A binding site built from the side of a few helices poses an awkward chemical problem. Its backbone is largely occupied with its own hydrogen bonds, so a partner must work mostly with side chains, covering nonpolar ones closely without stranding the polar ones beside them. The site considered here lies on the RNA-binding protein KhpA from the Terrabacteria group, possibly a single domain of it, and the binder is a nanobody of 120 residues. All structures and binding outcomes described are computed, and none comes from an assay.

Target sequence: MGNFEALIQNLIQPLLSFPQELEVLNLGESDGFYTYCAKVSEADLGRVIGKNGHIAQAIRTILYAMASKEGVKVRLNIESK

Starting nanobody: QVQLQESGGGLVQAGGSLRLSCAASGSVDGILVMGWYRQAPGKQRELVAAILSSGLTMYANSVKGRFTISRDNAANTVYLQMNSLKPEDTAVYYCNVWILRSSGRLEQYWGQGTQVTVSS

Predicted structure:
């Protein structure tokens, strides 16, 4: 079951100056992938993306590894509000 | 450098219990996830349980209700309490840690593994 909202919240929230602005949306299944969107304050977007995208990639790496071990394919989009 | 030291494996009869421990030492700032994987001979390694720095836990369906993951944050130690053990739980159990460095680099570390053997 594609129920990774809590995992995503708990991976991203420690990185934020404005954690109250974090919103994780489950956008549903398409093409065999469950798509999630994490929206953060504009002030936090750069921190969550990281230099050359390295922090966003780290978040995705953990998410994808854990979803794959449960046989689920996921995508994570990270955006500002 | 991070070192992972597992302990607690062994031989146990079906229906019995074991507790695994894994202590992380070295450059352990930035731990995001600690967990346990297992691998039986000839099979793919599979997730057993994971616990995030926030306290969120995740379990494989095959172990829900029987296994409990917990952590001691001050000691950087994760535990796996395994109850109602079955022969199908026989495997090498590996401790796993994900660390996010201040540089943004993600690092993954594995223990050497501890054998769990459940006899009928």
């Amino acid at each position: 079951m594609g129920n990774f909202e809590a995992l995503i919240q708990n991976l991203i929230q420690p990185l934020l100056s404005f954690p109250q602005e974090l919103e994780v949306l489950n956008l549903g299944e398409s093409d065999g992938f469950y798509t999630y969107c994490a929206k953060v304050s504009e002030a936090d977007l750069g921190r969550v993306i990281g230099k050359n995208g390295h922090i966003a990639q780290a978040i995705r790496t953990i998410l994808y590894a854990m979803a794959s071990k449960e046989g689920v394919k996921v995508r994570l989009n990270i955006e500002s509000k | 450098q991070v070192q992972l030291q597992e302990s607690g494996g062994g031989l146990v009869q079906a229906g019995g219990s074991l507790r695994l421990s894994c202590a992380a030492s070295g450059s352990v700032d930035g731990i995001l996830v600690m967990g346990w994987y297992r691998q039986a001979p000839g099979k793919q390694r599979e997730l057993v349980a994971a616990i995030l720095s926030s306290g969120l836990t995740m379990y494989a369906n095959s172990v829900k209700g029987r296994f409990t993951i917990s952590r001691d944050n001050a000691a950087n130690t994760v535990y796996l309490q395994m109850n109602s053990l079955k022969p199908e739980d026989t495997a090498v159990y590996y401790c796993n840690v994900w660390i996010l460095r201040s540089s943004g680099r993600l690092e993954q570390y594995w223990g050497q593994g501890t054998q769990v053997t459940v006899s009928s």

Numbering runs sequentially along each chain, without an antibody scheme. At the outset, the binder's CDR2 residues L52, S54 and L56 meet the target's A6, L7, N10 and L11, with a hydrogen bond from S54 to N10, and the neighbouring M58 rests on the target's F4, L7 and M66. In CDR3, W98 and L106 cover the target's helical stretch from A58 to I62, while framework residues Y37 and L47 lie against the target's K69. Every substitution is made in the binder, on the running best.

The first design, W98→F, is a predicted setback. The tryptophan packs against the target's T61 and I62, whereas the phenylalanine variant cannot be placed on the target with confidence. The smaller ring may cover too little of this helix.

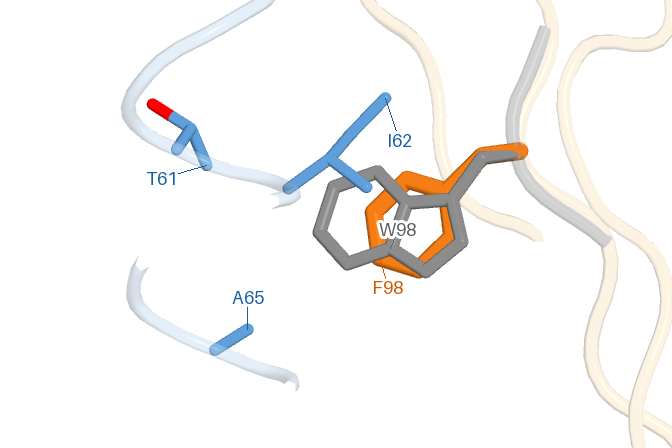
W98→F, overlaid on the earlier pose near the target's T61, I62 and A65, with the old side chain gray, the new one orange and target residues blue. Dashes in these pictures mark polar contacts in a single prediction; the text goes by what most predictions agree on, which may be fewer bonds.

With D29→S, L52→F, S53→V and L56→W, affinity is estimated to be far higher than that of the running best. F52 keeps the leucine's contacts with the target's L7, N10 and L11 and also reaches M66. V53 meets the target's P14, where serine had no steady partner, and W56 takes over the contacts with A6, L7 and N10. Position 29, in CDR1, makes no lasting contact either way. The binder's S54 loses its packing on N10 but keeps the hydrogen bond, and its M58 loosens from L7. Greater nonpolar coverage plausibly explains the gain, although no single substitution can be credited. All four are carried forward.

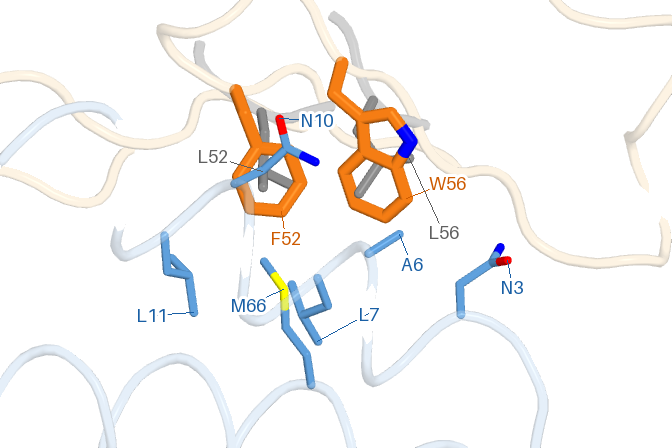
L52→F and L56→W beside the target's A6, L7, N10, L11 and M66.

Introducing L106→G sharply lowers predicted affinity. The leucine lies across the target's A58, T61 and I62, and without it no reliable binding arrangement emerges. Glycine both removes this nonpolar cover and makes the loop more flexible, either of which could matter.

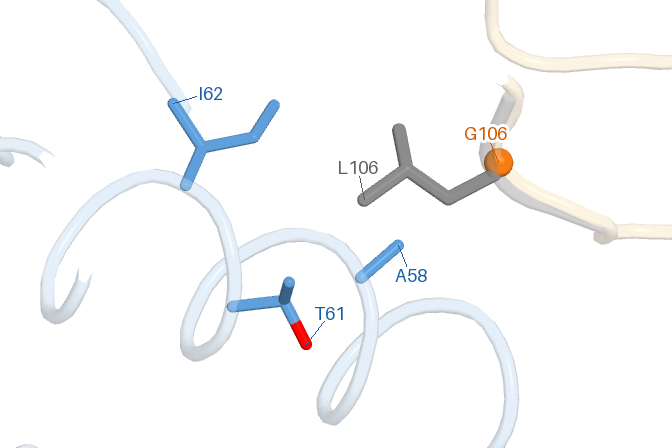
L106→G, overlaid on the earlier pose, with the target's A58, T61 and I62.

The effect of F52→G with L100→N is, in essence, to reduce modelled binding greatly. F52 had covered the target's L7, N10, L11 and M66, and L100 in CDR3 had touched its I55; the variant's position is uncertain. Two loops give up hydrophobic side chains at once, so the loss cannot be apportioned.

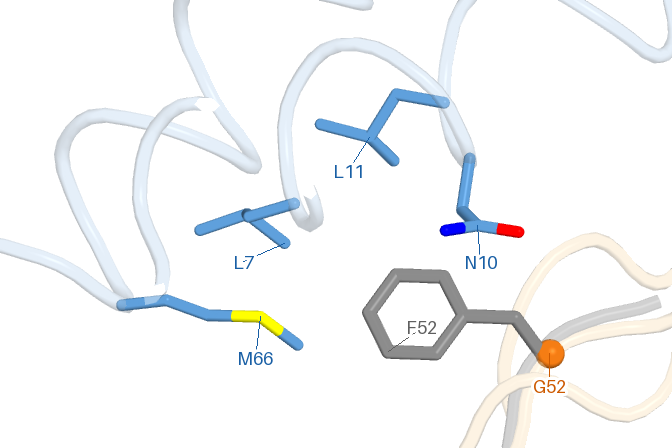
F52→G, overlaid on the earlier pose, with the target's L7, N10, L11 and M66.

The L106→Q variant's engagement with the target likely fades severely. No dependable pose replaces the leucine's packing on the target's A58, T61 and I62. Glutamine restores the bulk that glycine lacked but ends in an amide, which is costly to bury without partners. Together the two results suggest a need for nonpolar bulk here.

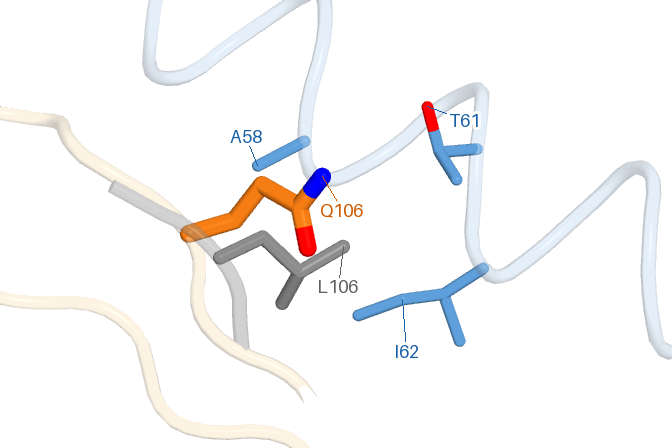
L106→Q against the target's A58, T61 and I62.

Per the model, binding after A50→P, F52→Y, S54→F and G104→S moves steeply downward, and the complex is no longer well defined. Previously, A50 grazed the target's M66 and G104 its H54, I55 and A58, while F52 sat on the patch around L7 and L11 and S54 bonded to N10. Phenylalanine cannot make that bond, tyrosine brings a hydroxyl to a greasy surface, and proline and serine restrict the backbone. Any of these could contribute.

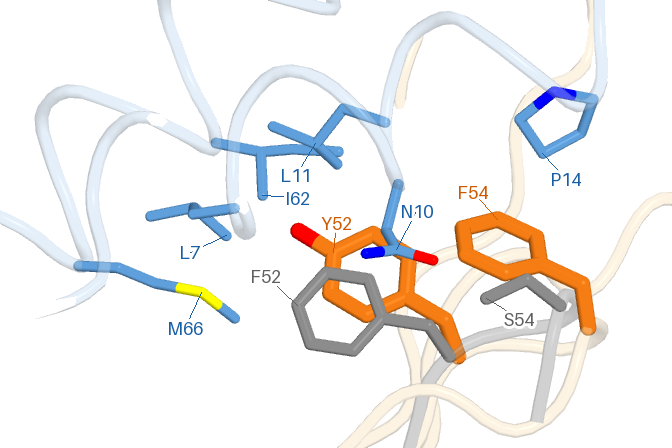
F52→Y and S54→F, overlaid on the earlier pose, with the target's L7, N10, L11, P14 and M66.

W98→F, now made in the design with the revised CDR2, amounts to a large predicted setback. Here tryptophan spans the target's T61, I62 and A65, and phenylalanine retains only I62. This supports the inference that the position needs the breadth of the indole, and that aromatic character alone is insufficient.

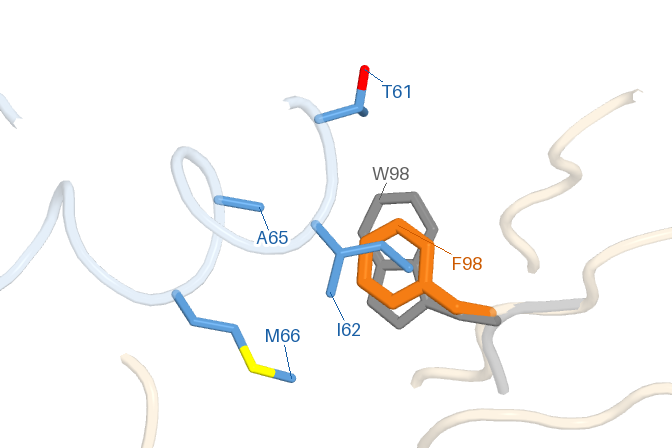
W98→F beside the target's T61, I62, A65 and M66.

The affinity of the variant with L100→F and G104→S is estimated to fall far below that of the running best. F100 adds the target's L15 to the existing contact with I55, and S104 packs against I55 where glycine only brushed the helix. However, the binder shifts: its L32 arrives at the target's P14, and its L106 leaves T61. The added bulk may displace CDR3 from a better fit, so new contacts need not signal improvement.

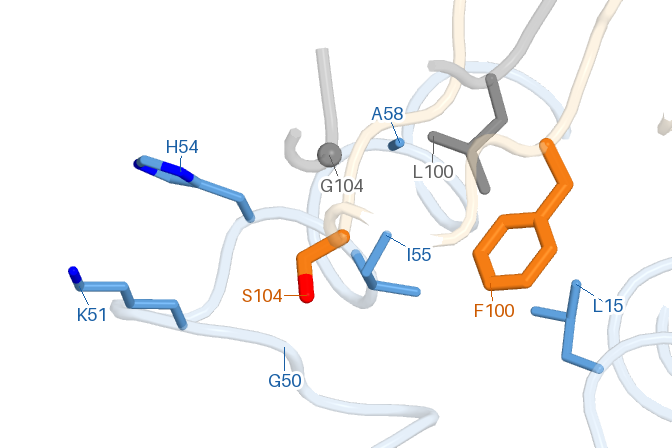
L100→F and G104→S among the target's L15, H54, I55 and A58.

Introducing W56→V and R101→T lowers predicted affinity by a wide margin and leaves the docking unresolved. W56 had lain over the target's A6, L7 and N10, while R101 had no persistent contact. Shortening the side chain at 56 is the more obvious suspect, though the arginine could help shape CDR3.

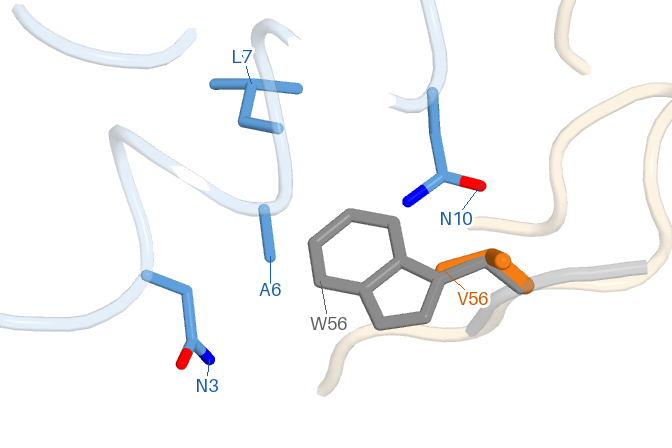
W56→V, overlaid on the earlier pose, with the target's N3, A6, L7 and N10.

What M58→S and L106→I do is greatly reduce expected binding, again without a trustworthy pose. The binder's M58 had only skimmed the target's L7 and M66, whereas L106 packed on the target's A58, T61 and I62. Isoleucine is as hydrophobic as leucine but branches nearer the backbone, so shape may matter at 106. The accompanying serine prevents a firm conclusion.

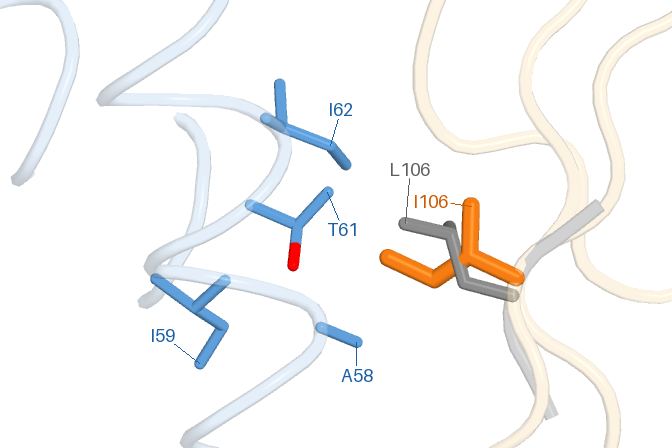
L106→I against the target's A58, I59, T61 and I62.

With F52→V and S54→G, engagement likely fades a great deal, and the model settles on no convincing complex. The pair shrinks the side chain facing the target's L7, L11 and M66 and removes the hydroxyl that bonded to N10. This design cannot separate the two effects.

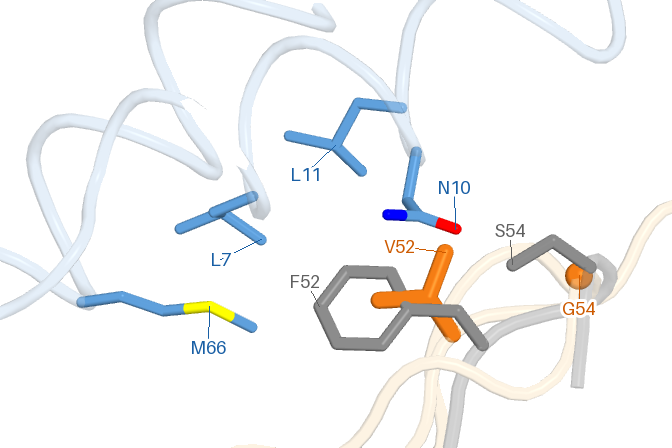
F52→V and S54→G near the target's L7, N10, L11 and M66.

After L100→I, modelled binding moves upward. Leucine touched the target's I55, but isoleucine packs against its A58 and I62, and the binder's L32 in CDR1 now meets the target's L11 and P14. Since the two side chains are isomers, the gain probably reflects a better-fitting shape. I100 is retained.

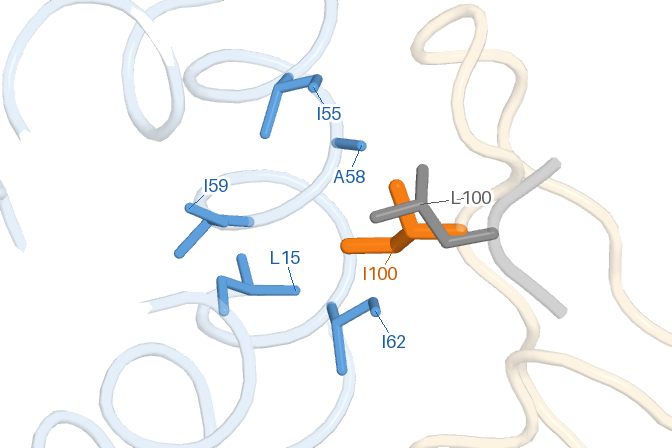
L100→I among the target's L15, I55, A58, I59 and I62.

L32→Y is a predicted improvement. Tyrosine preserves the packing on the target's L11 and P14 and adds a hydrogen bond to the backbone of L11, although the binder's F52 loses touch with N10. The phenol appears to suit this spot because its ring covers nonpolar surface while its hydroxyl finds a partner. Y32 joins the running best.

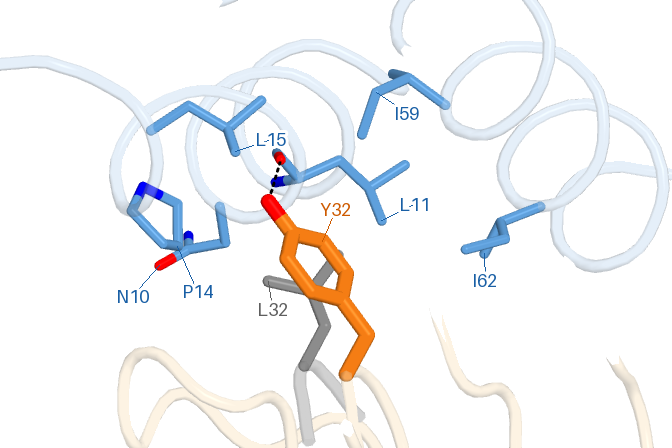
L32→Y beside the target's N10, L11, P14, L15 and I59.

For F52→L with S54→N, estimated affinity is higher than that of the running best. L52 packs on the target's N10 and L11, giving up the phenylalanine's contacts with L7 and M66. The binder's M58 now settles on both of those residues, and its L47 also meets M66. N54 keeps serine's hydrogen bond to N10, adds one to the target's Q13 and rests on P14. The longer amide may bridge this polar edge better while the smaller leucine lets its neighbours approach, but neither is tested alone. Both are kept.

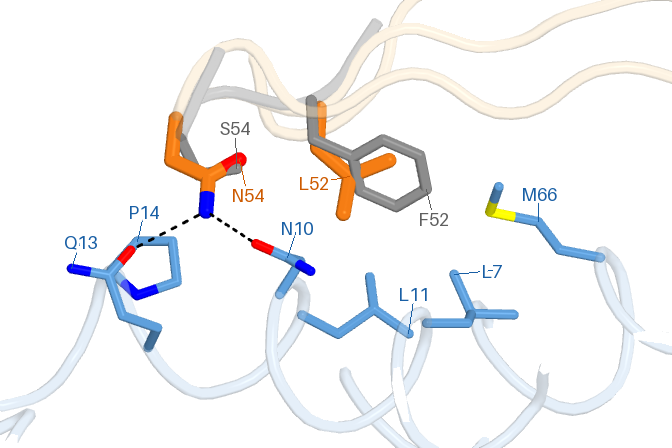
F52→L and S54→N with the target's L7, N10, L11, Q13, P14 and M66.

Introducing L52→V keeps predicted affinity about where it is, and the running best retains leucine. Valine only brushes the target's N10, L11 and P14, so close packing from 52 seems dispensable in this setting. The earlier loss with valine may therefore owe more to the glycine at 54, or to the absence of the later substitutions.

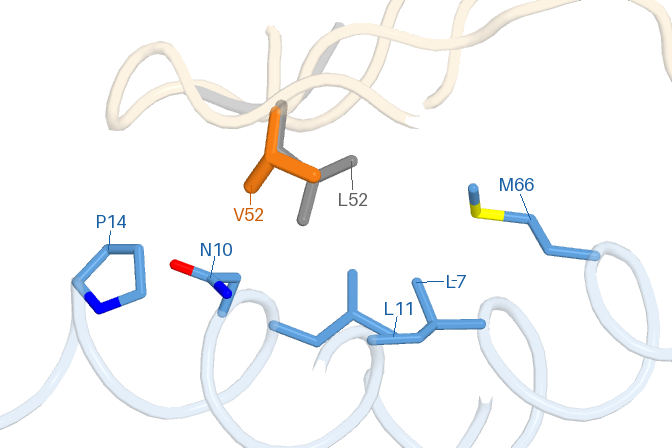
L52→V near the target's L7, N10, L11, P14 and M66.

The net effect of Y32→M, V53→Y, G104→F and L106→Y is to reduce computed binding drastically, leaving no credible pose. Methionine cannot reproduce the bond from Y32 to the backbone of the target's L11, and it replaces a ring that by now also reaches L15 and I59. The other substitutions put large rings where V53 met the target's P14 and where G104 and L106 faced the helix bearing A58. Crowding is plausible, but individual responsibility is unknown.

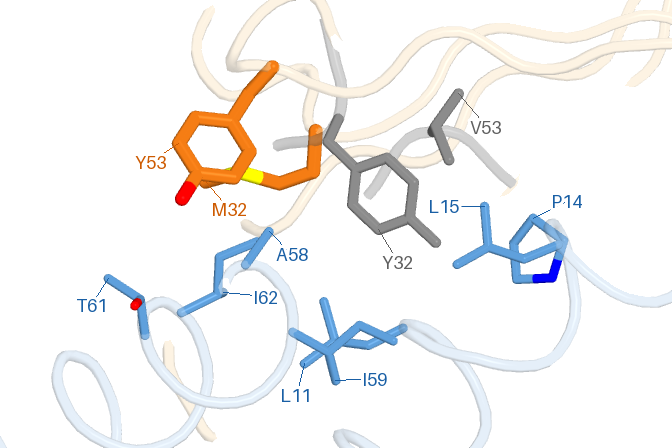
Y32→M and V53→Y with the target's L11, P14, L15 and I59.

The best design overall is thus the one obtained with F52→L and S54→N. Relative to the start, it carries D29→S, L32→Y, S53→V, S54→N, L56→W and L100→I, with leucine restored at 52. It has a confidently modelled interface and is predicted to bind far better than the starting nanobody.

Final nanobody: QVQLQESGGGLVQAGGSLRLSCAASGSVSGIYVMGWYRQAPGKQRELVAAILVNGWTMYANSVKGRFTISRDNAANTVYLQMNSLKPEDTAVYYCNVWIIRSSGRLEQYWGQGTQVTVSS

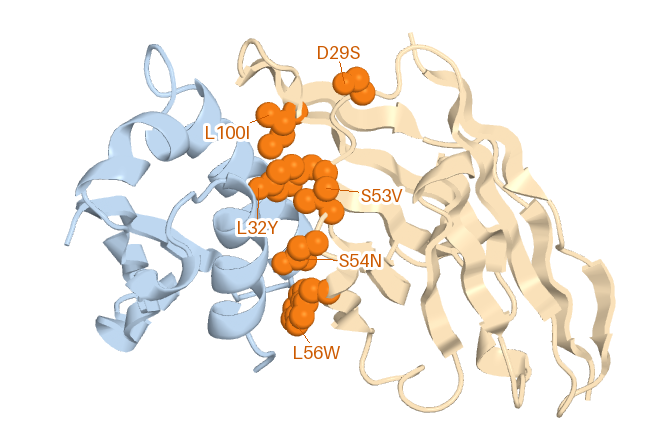
The whole final complex, with the target pale blue, the binder pale orange and side chains that differ from the start as orange spheres.

For this target, the predictions favor fitted nonpolar coverage with a few well-placed polar groups. On the target's A58, T61, I62 and A65, they favor a broad tryptophan at binder position 98, isoleucine at 100 and leucine at 106. Tyrosine at 32 suits the surface around the target's L11 and P14, where it can also bond to the backbone. Asparagine at 54 facing the target's N10 and Q13, valine at 53 on P14 and tryptophan at 56 over A6 and L7 are favored too, though only as parts of combined changes. The binder's V33, L47 and M58 supply nonpolar cover for the target's M66, and position 52 accepts either leucine or valine in the final setting. The predictions argue most clearly against a smaller ring at 98 and against glycine or glutamine at 106. More tentatively, they disfavor added bulk at 100 and 104, a short side chain at 56, and removal of the hydrogen-bonding group at 32 or 54.